Antibody Fv mutants against a YCII-related domain-containing protein

The target is a YCII-related domain-containing protein from Legionellales: MFIVQLTYLVPINEVNKYLQAHREFLDYHYKQGLLVASGPMKPPTGGIIIAATNDRAHLESVFKQDPYYLAEIAEYQFIEFTPVKHRNELKELIQKTEGKLC

The starting Fv, with VH and VL each numbered sequentially: VH: EVQLVQSGAEVKKPGESLKISCKGSGYTFTYYWIGWVRQMPGKGLEWMGDISPRNGRIYYSEKFKVQVTISADKSISTAYLQWSSLKASDTAMYYCARLDIVLGDIYDYWGQGTLVTVSS VL: DIVMTQTPLSLSVTPGQPASISCRSSQSLYNDEFGTFLHWYLQKPGQSPQLLIYEVSNRFEGVPDRFSGSGSGTDFTLKISRVEAEDVGVYYCMQSIQIPPTFGQGTKVEIK

Co-folded model of the target and the binder:
Amino acid sequence: MFIVQLTYLVPINEVNKYLQAHREFLDYHYKQGLLVASGPMKPPTGGIIIAATNDRAHLESVFKQDPYYLAEIAEYQFIEFTPVKHRNELKELIQKTEGKLC
Amino acid sequence: EVQLVQSGAEVKKPGESLKISCKGSGYTFTYYWIGWVRQMPGKGLEWMGDISPRNGRIYYSEKFKVQVTISADKSISTAYLQWSSLKASDTAMYYCARLDIVLGDIYDYWGQGTLVTVSS
Amino acid sequence: DIVMTQTPLSLSVTPGQPASISCRSSQSLYNDEFGTFLHWYLQKPGQSPQLLIYEVSNRFEGVPDRFSGSGSGTDFTLKISRVEAEDVGVYYCMQSIQIPPTFGQGTKVEIK
Repeated sequence: MFIVQLTYLVPINEVNKYLQAHREFLDYHYKQGLLVASGPMKPPTGGIIIAATNDRAHLESVFKQDPYYLAEIAEYQFIEFTPVKHRNELKELIQKTEGKLC
Repeated sequence: EVQLVQSGAEVKKPGESLKISCKGSGYTFTYYWIGWVRQMPGKGLEWMGDISPRNGRIYYSEKFKVQVTISADKSISTAYLQWSSLKASDTAMYYCARLDIVLGDIYDYWGQGTLVTVSS
Repeated sequence: DIVMTQTPLSLSVTPGQPASISCRSSQSLYNDEFGTFLHWYLQKPGQSPQLLIYEVSNRFEGVPDRFSGSGSGTDFTLKISRVEAEDVGVYYCMQSIQIPPTFGQGTKVEIK
């Protein structure tokens, strides 16, 4: 699984111009089953996105289509981790991510 | 201690050029944007533009974008506001301010101001 | 551009009495991702502006607790519970939800 950490490079009022398009981009990838949860950091220096994949190259290529990336208003860090401990509600998602259900 | 120190007052004639400065100290200059704000005599505050010293990105007010040039030299922790041809209507106090984009796009520390007087 | 309207434009206050300043925006300053982008500044006589309150109600460091902010959407209020001599000056509200950031006209607070 991945944590995608966004850091804003511009004032929030510029980020706001792209917020609707960014949300539509995220909605598409929630529907595809790629994304688990996302939201702004506190304080709002950027955002966190949790992705259910082990394919770094694919995940990076997906986020190159993010309106925030295209506008060059955020930078991205991709942090891979193994969810060794988790709530039972996430078990199928984690097994699918690891390819164990294929 | 965070400080923004601006260059001194200027008395100019219409048509002359001018470049005023804002030097930041007491913090990492490239971590914050610098904004410029105009205050005409007896009037309120007007945003002119913001610059990132980190990468040189600039956002101008539509009103000011053809009238002034905003720049920065991060090697000396200094931002600039520049006119190529001053008008009498440019007579005002000009403030620089540090923009904290983490706390919701606020100007947390301000320079002392530079009074620019343009008269014939 | 978002128009910020302050009322009153001038206020004379007896020392120790409360003061209240209203700020109204031409459109909502609320963003469900980032919060409410309304801030208050004080410009004392002969000085540069100083930040008082950010994001409606958060006091900036060193600001006395006699200053409080409230409001939502398009209507905001700055209150001074007991005005002191050092509180004289011009108070500005500012929105930062969109470019260009804009200020109210200012409210001049004087001691009578």

Every structure and binding outcome here is a computed prediction, and none has been measured.

1. Suppose we drop VH Asp105 to Met from the panel. Would we miss a better binder? Prediction: No, drop it; binding is expected to decline. In the starting Fv, our parent sequence, this CDR-H3 aspartate rests against target Pro11 and Ile12 and hydrogen bonds to the backbone of Ile12 and Asn13. A target helix begins here, and its exposed amides suit a carboxylate. Methionine probably cannot fill that role, though the mutant has no reliable modelled placement to inspect.

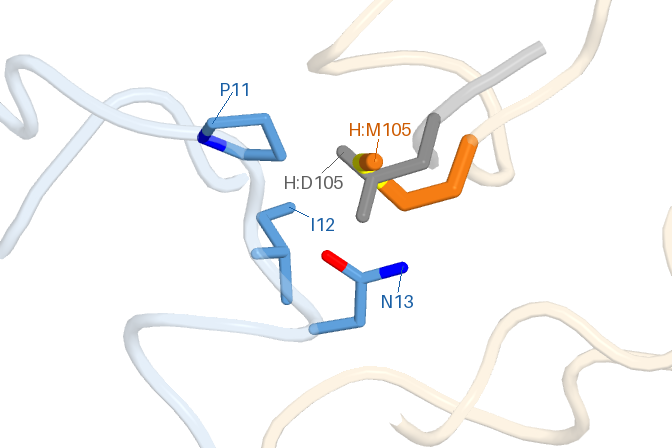
VH Asp105 to Met, with the old side chain in gray, the new one in orange, and target Pro11, Ile12 and Asn13 in blue. Only one of the repeated predictions is pictured each time, with dashes for its possible hydrogen bonds; the description keeps to bonds found in a majority of the models.

2. Is binding diminished in the VH Asp105 to Ile mutant? Prediction: Yes, computed binding is diminished. This complex is also too uncertain to read. Isoleucine could offer a hydrophobic surface to target Ile12, but its side chain accepts no hydrogen bonds, so the likely problem is the same as with methionine.

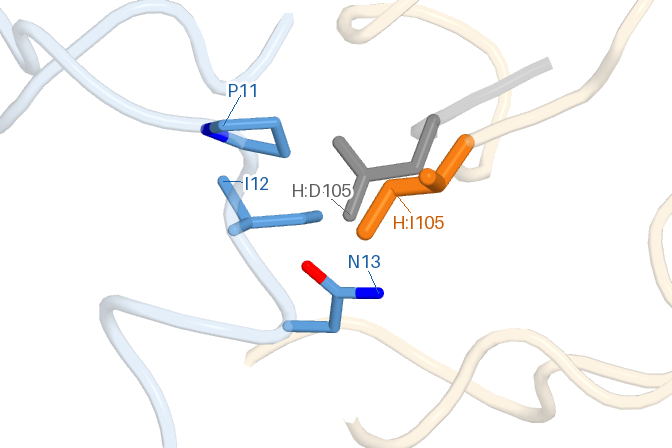
VH Asp105 to Ile, beside target Pro11, Ile12 and Asn13.

3. Would you keep the VH Arg57 to Leu mutant or drop it? Prediction: Either way; modelled binding hardly shifts. The CDR-H2 arginine lies against target Val10 and hydrogen bonds to the backbone of target Glu72, whereas leucine only grazes Val10. Those contacts apparently add little overall. The parent sequence stays as it is.

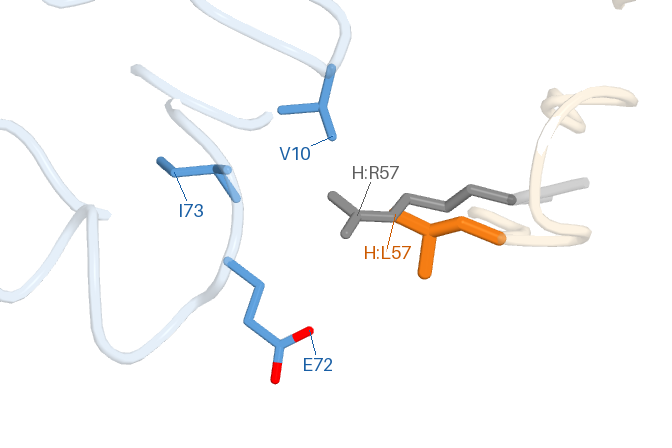
VH Arg57 to Leu, with target Val10, Glu72 and Ile73.

4. Does VL Glu33 to Asp give the target a stronger partner than the parent sequence? Prediction: No, a weaker one is expected. Both acids, here in CDR-L1, touch target Leu19 and Pro40 and form a salt bridge with target Arg23, so the contacts do not explain the loss. Perhaps the longer glutamate reaches those partners with less strain.

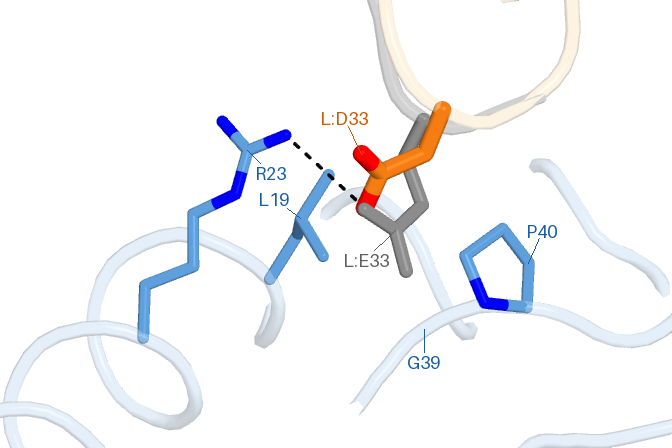
VL Glu33 to Asp, near target Leu19, Arg23 and Pro40.

5. Say we are deciding whether to order VL Phe34 to Arg. Does it bind better or worse than the parent sequence? Prediction: Far worse; predicted binding drops sharply. The CDR-L1 phenylalanine nestles among target Tyr8, Ile12, Val15, Asn16 and Pro44, a largely hydrophobic patch. The mutant cannot be placed with confidence, but trading an aromatic ring for a charge in such surroundings is plausibly costly.

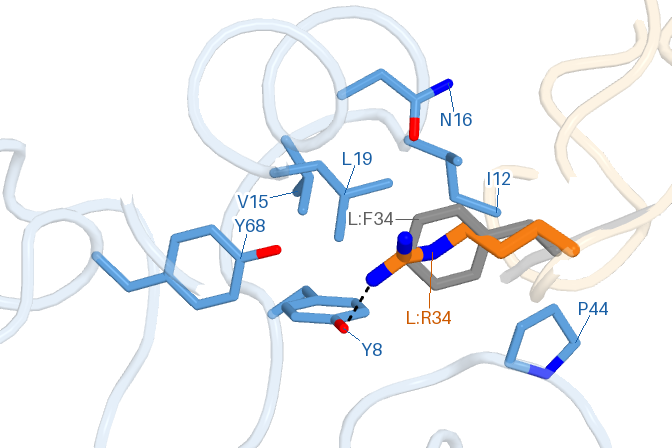
VL Phe34 to Arg, with target Tyr8, Ile12, Val15, Asn16 and Pro44.

6. If we leave out the mutant combining VH Arg57 to Tyr and VL Asp32 to Ser, do we miss a better binder? Prediction: No, leave it out; modelled binding declines steeply. The mutations remove the arginine that meets target Val10 and Glu72 and the aspartate that pairs with target Arg23, and no dependable arrangement emerges. Since leucine is tolerated at VH 57, the lost salt bridge is a reasonable suspect, but a bulky tyrosine could also be responsible.

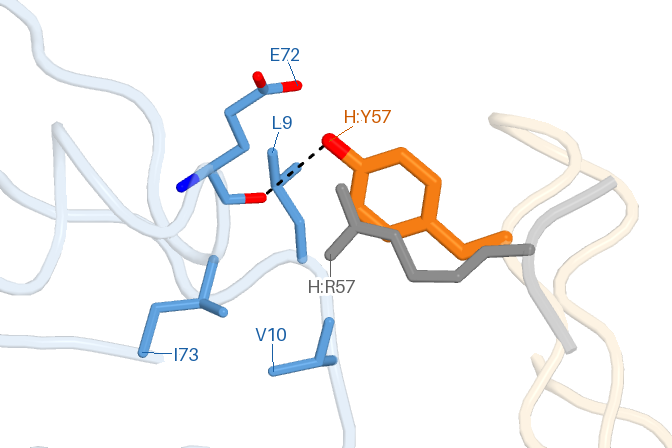
VH Arg57 to Tyr, with target Leu9, Val10, Glu72 and Ile73.

7. Is binding diminished when VH Val102 to Ala comes together with VL Ile99 to Lys? Prediction: No, it is predicted to be enhanced, and both mutations enter the parent sequence. Alanine keeps valine's contact with target Pro43 and gives up Thr45. In CDR-L3, where isoleucine simply leans on target Asn13 and Glu14, lysine hydrogen bonds to the former and forms a salt bridge with the latter. Elsewhere, VH Trp33 gains a hydrogen bond to the target Leu9 backbone, and VH Ile101 reaches target Ile12. A backbone hydrogen bond from VL Ser96 to target Asn13 appears as one from VL Ile97 to target Asn16 disappears. This mutant alone cannot tell us which mutation helps.

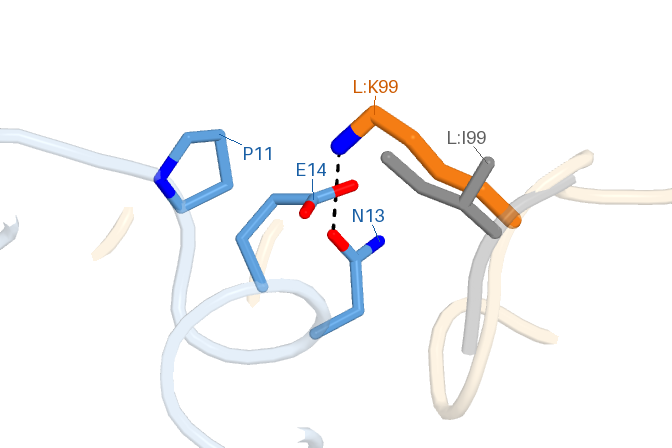
VL Ile99 to Lys, beside target Pro11, Asn13 and Glu14.

8. Would you keep VL Phe34 to Trp or drop it? Prediction: Keep it; computed binding improves, and this becomes the parent sequence. Tryptophan retains contact with target Tyr8, Ile12, Val15 and Asn16, exchanges Pro40 and Pro44 for Leu19, and adds a hydrogen bond to Tyr8. The indole seems to suit the patch by supplying both a broad hydrophobic face and a hydrogen bond donor.

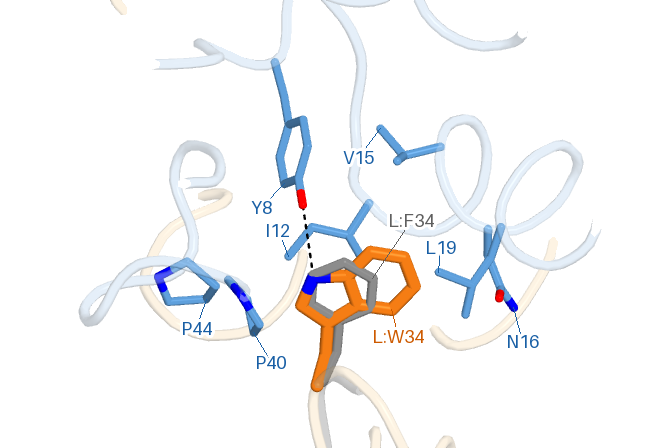
VL Phe34 to Trp, among target Tyr8, Ile12, Val15, Asn16 and Leu19.

9. Does the target find a stronger partner in VH Gly104 to Tyr? Prediction: No, a roughly equivalent one is expected, so glycine stays. This CDR-H3 glycine has no lasting contact with the target, while tyrosine reaches target Pro44. Around it, VH Ile101 trades target Ile12 for Leu9 and Val10, VH Tyr59 gains target Pro11 as VH Leu99 loses it, and VH Trp33 loses its hydrogen bond to target Leu9. The gains and losses may cancel.

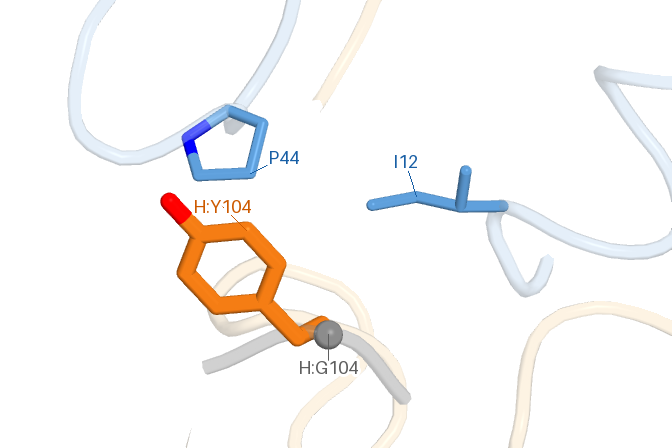
VH Gly104 to Tyr, with target Ile12 and Pro44.

10. Consider ordering VH Ala102 to Lys together with VL Trp34 to Phe. Does this mutant bind better or worse than the parent sequence? Prediction: Worse; modelled binding drops. Lysine touches target Thr45 as well as Pro43. Phenylalanine regains target Pro40 and Pro44 but forfeits Leu19 and the hydrogen bond to Tyr8, and VH Ile101 slips off target Ile12. Mutant 8 suggests that losing tryptophan contributes, while the effect of lysine remains unresolved.

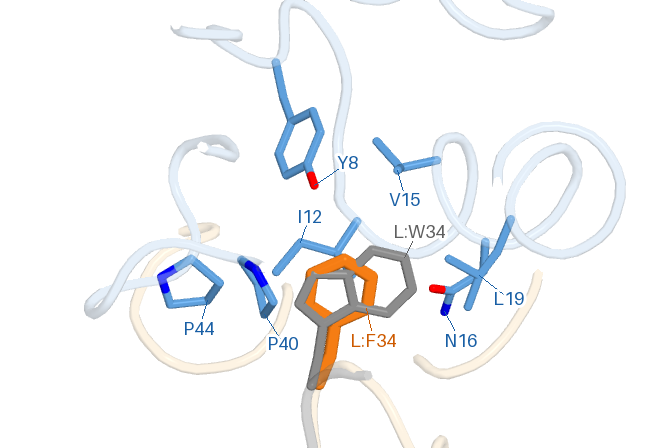
VL Trp34 to Phe, with target Tyr8, Leu19, Pro40 and Pro44.

11. Suppose we drop VH Ile106 to Ala from the panel. Would we miss a better binder? Prediction: Yes, keep it; it is expected to bind better and becomes the parent sequence. Neither side chain consistently touches the target, and the only new contact is between VH Trp33 and target Leu9, so the contacts explain little. A smaller residue may let CDR-H3 settle more comfortably.

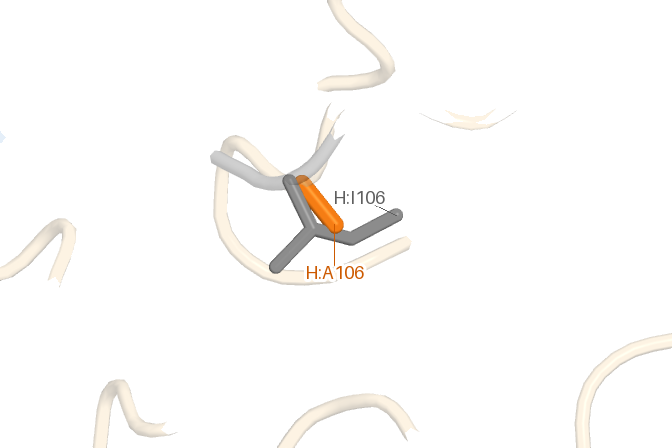
VH Ile106 to Ala, with no target residue near enough to be drawn.

12. Is binding diminished by VH Arg54 to Phe combined with VL Trp34 to Phe? Prediction: Yes, predicted binding is diminished. The CDR-H2 arginine forms a salt bridge with target Glu75, and its replacement finds no stable partner. VL 34 again loses target Leu19 and the hydrogen bond to Tyr8. VL Ser96 and Lys99 also lose their hydrogen bonds to target Asn13, although the lysine rests against it, VL Phe37 meets target Pro44 and the VL Ile97 backbone bonds to target Asn16. Losing tryptophan probably hurts, so we cannot judge the salt bridge separately.

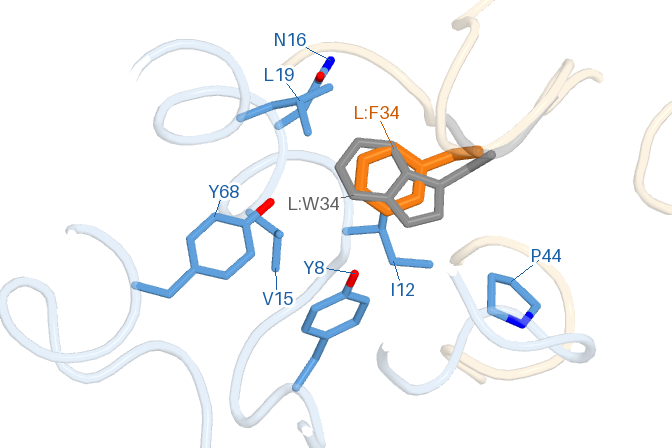
VL Trp34 to Phe, among target Tyr8, Ile12, Val15, Asn16 and Leu19.

13. Would you keep or drop VH Ala102 to Val? Prediction: Drop it; computed binding suffers. Both residues touch target Pro43, so the extra bulk brings no new partner, and VH Trp33 loses contact with target Leu9. A branched side chain may constrain the loop. This reversal suggests that alanine contributes to the gain in mutant 7.

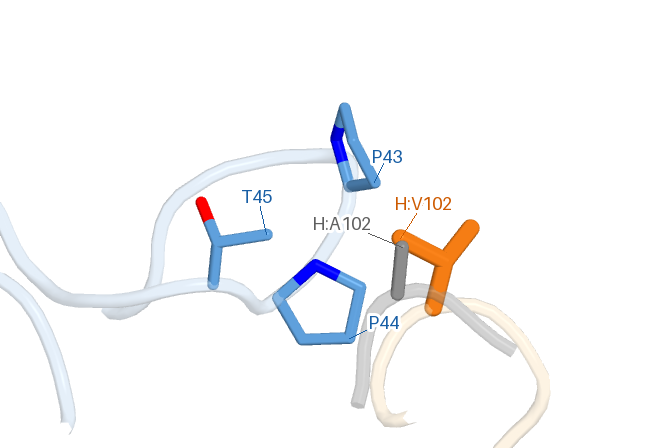
VH Ala102 to Val, beside target Pro43, Pro44 and Thr45.

14. Does VH Asp105 to Ile with VL Ser96 to His give the target a stronger partner? Prediction: No, a much weaker one is expected. Isoleucine still touches target Ile12 but loses Pro11 and the hydrogen bonds to the helix backbone. Histidine bonds to target Asn13 in place of serine, and the VL Ile97 backbone gains target Asn16, yet VL Lys99 loses its bond to Asn13 and VH Ile101 leaves target Pro11 and Ile12. This fits the cost of replacing aspartate in mutant 2, though histidine may add its own.

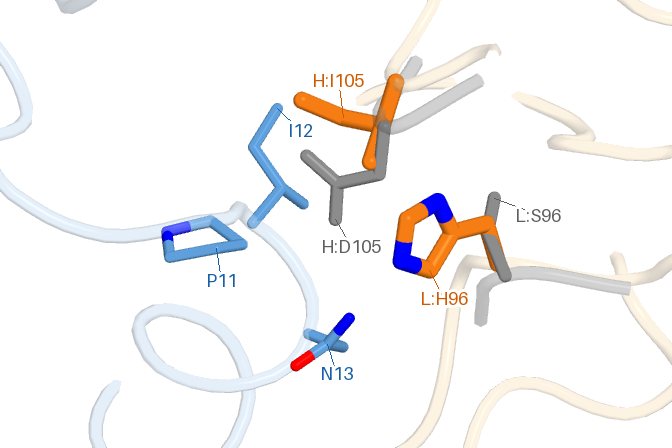
VH Asp105 to Ile and VL Ser96 to His, with target Pro11, Ile12 and Asn13.

15. Say we are weighing an order for VL Lys99 to Ile. Does it bind better or worse than the parent sequence? Prediction: Neither; modelled binding is about the same, and lysine stays. Isoleucine gives up the hydrogen bond to target Asn13 and the salt bridge with Glu14, lying against target Lys17 instead. VH Tyr59 gains target Pro11, and the VL Ile97 backbone bond to target Asn16 replaces that of VL Ser96 to Asn13. CDR-L3 appears to have comparable alternatives, which further points to alanine as the useful mutation in mutant 7.

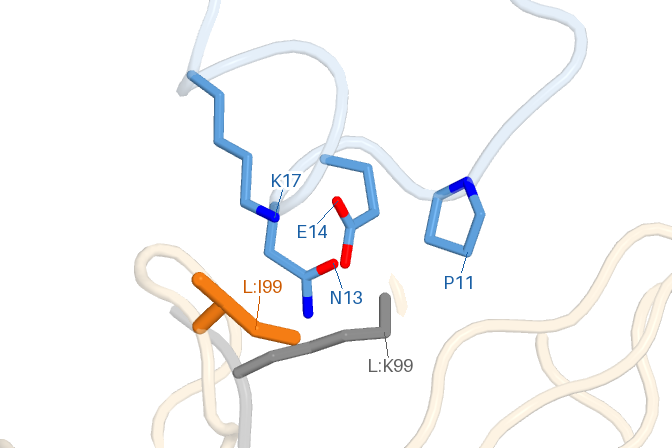
VL Lys99 to Ile, near target Asn13, Glu14 and Lys17.

16. If we pass over VH Gly104 to Tyr in the current parent sequence, do we miss a better binder? Prediction: Yes, keep it; it is predicted to bind better and is carried forward. Glycine only brushes target Ile12, whereas tyrosine lies against target Pro44, a favorable pairing of aromatic ring and proline, with no contacts lost elsewhere. The only difference from mutant 9 is alanine at VH 106, which may give the loop room to accommodate the ring.

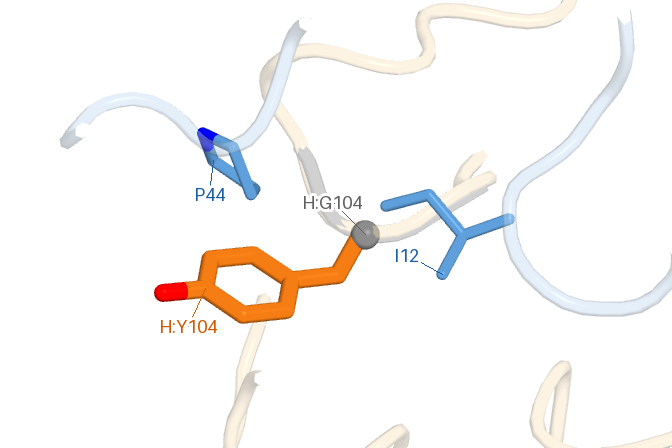
VH Gly104 to Tyr, beside target Ile12 and Pro44.

The best of the series is mutant 16, predicted to bind far better than the start and modelled with a confident interface. It carries VH Val102 to Ala, Gly104 to Tyr and Ile106 to Ala, with VL Phe34 to Trp and Ile99 to Lys.

Its sequence is: VH: EVQLVQSGAEVKKPGESLKISCKGSGYTFTYYWIGWVRQMPGKGLEWMGDISPRNGRIYYSEKFKVQVTISADKSISTAYLQWSSLKASDTAMYYCARLDIALYDAYDYWGQGTLVTVSS VL: DIVMTQTPLSLSVTPGQPASISCRSSQSLYNDEWGTFLHWYLQKPGQSPQLLIYEVSNRFEGVPDRFSGSGSGTDFTLKISRVEAEDVGVYYCMQSIQKPPTFGQGTKVEIK

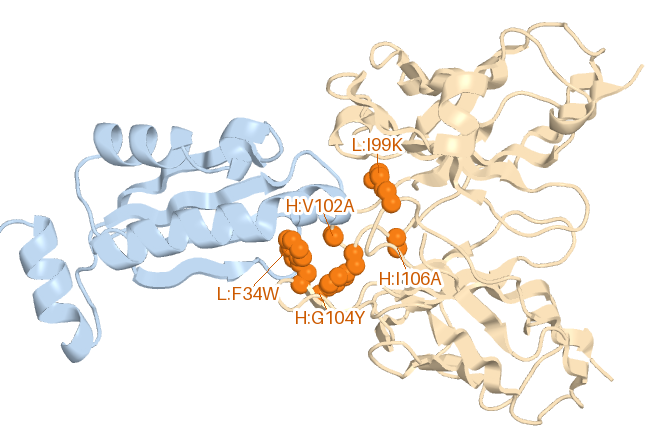
The whole final complex, with the target in pale blue, the binder in pale orange and the side chains that differ from the start as orange spheres.

So what does this target want from a binder? The predictions favor a close grip on the target helix that begins at Ile12. That means aspartate at VH 105 to accept hydrogen bonds from the backbone, and an aromatic residue at VL 34, preferably tryptophan, between the helix and target Tyr8. Facing target Arg23, they favor glutamate over aspartate at VL 33 and, less certainly, an acid at VL 32. In CDR-H3 they favor small alanines at VH 102 and 106 and, with those in place, tyrosine at VH 104 against target Pro44.

VH 57 tolerates leucine and VL 99 tolerates isoleucine, so a visible hydrogen bond or salt bridge does not always improve predicted binding. The choices the predictions disfavor are a hydrophobic residue at VH 105, arginine in the hydrophobic patch at VL 34, a shorter acid at VL 33, and the branched valine and isoleucine at VH 102 and 106 respectively.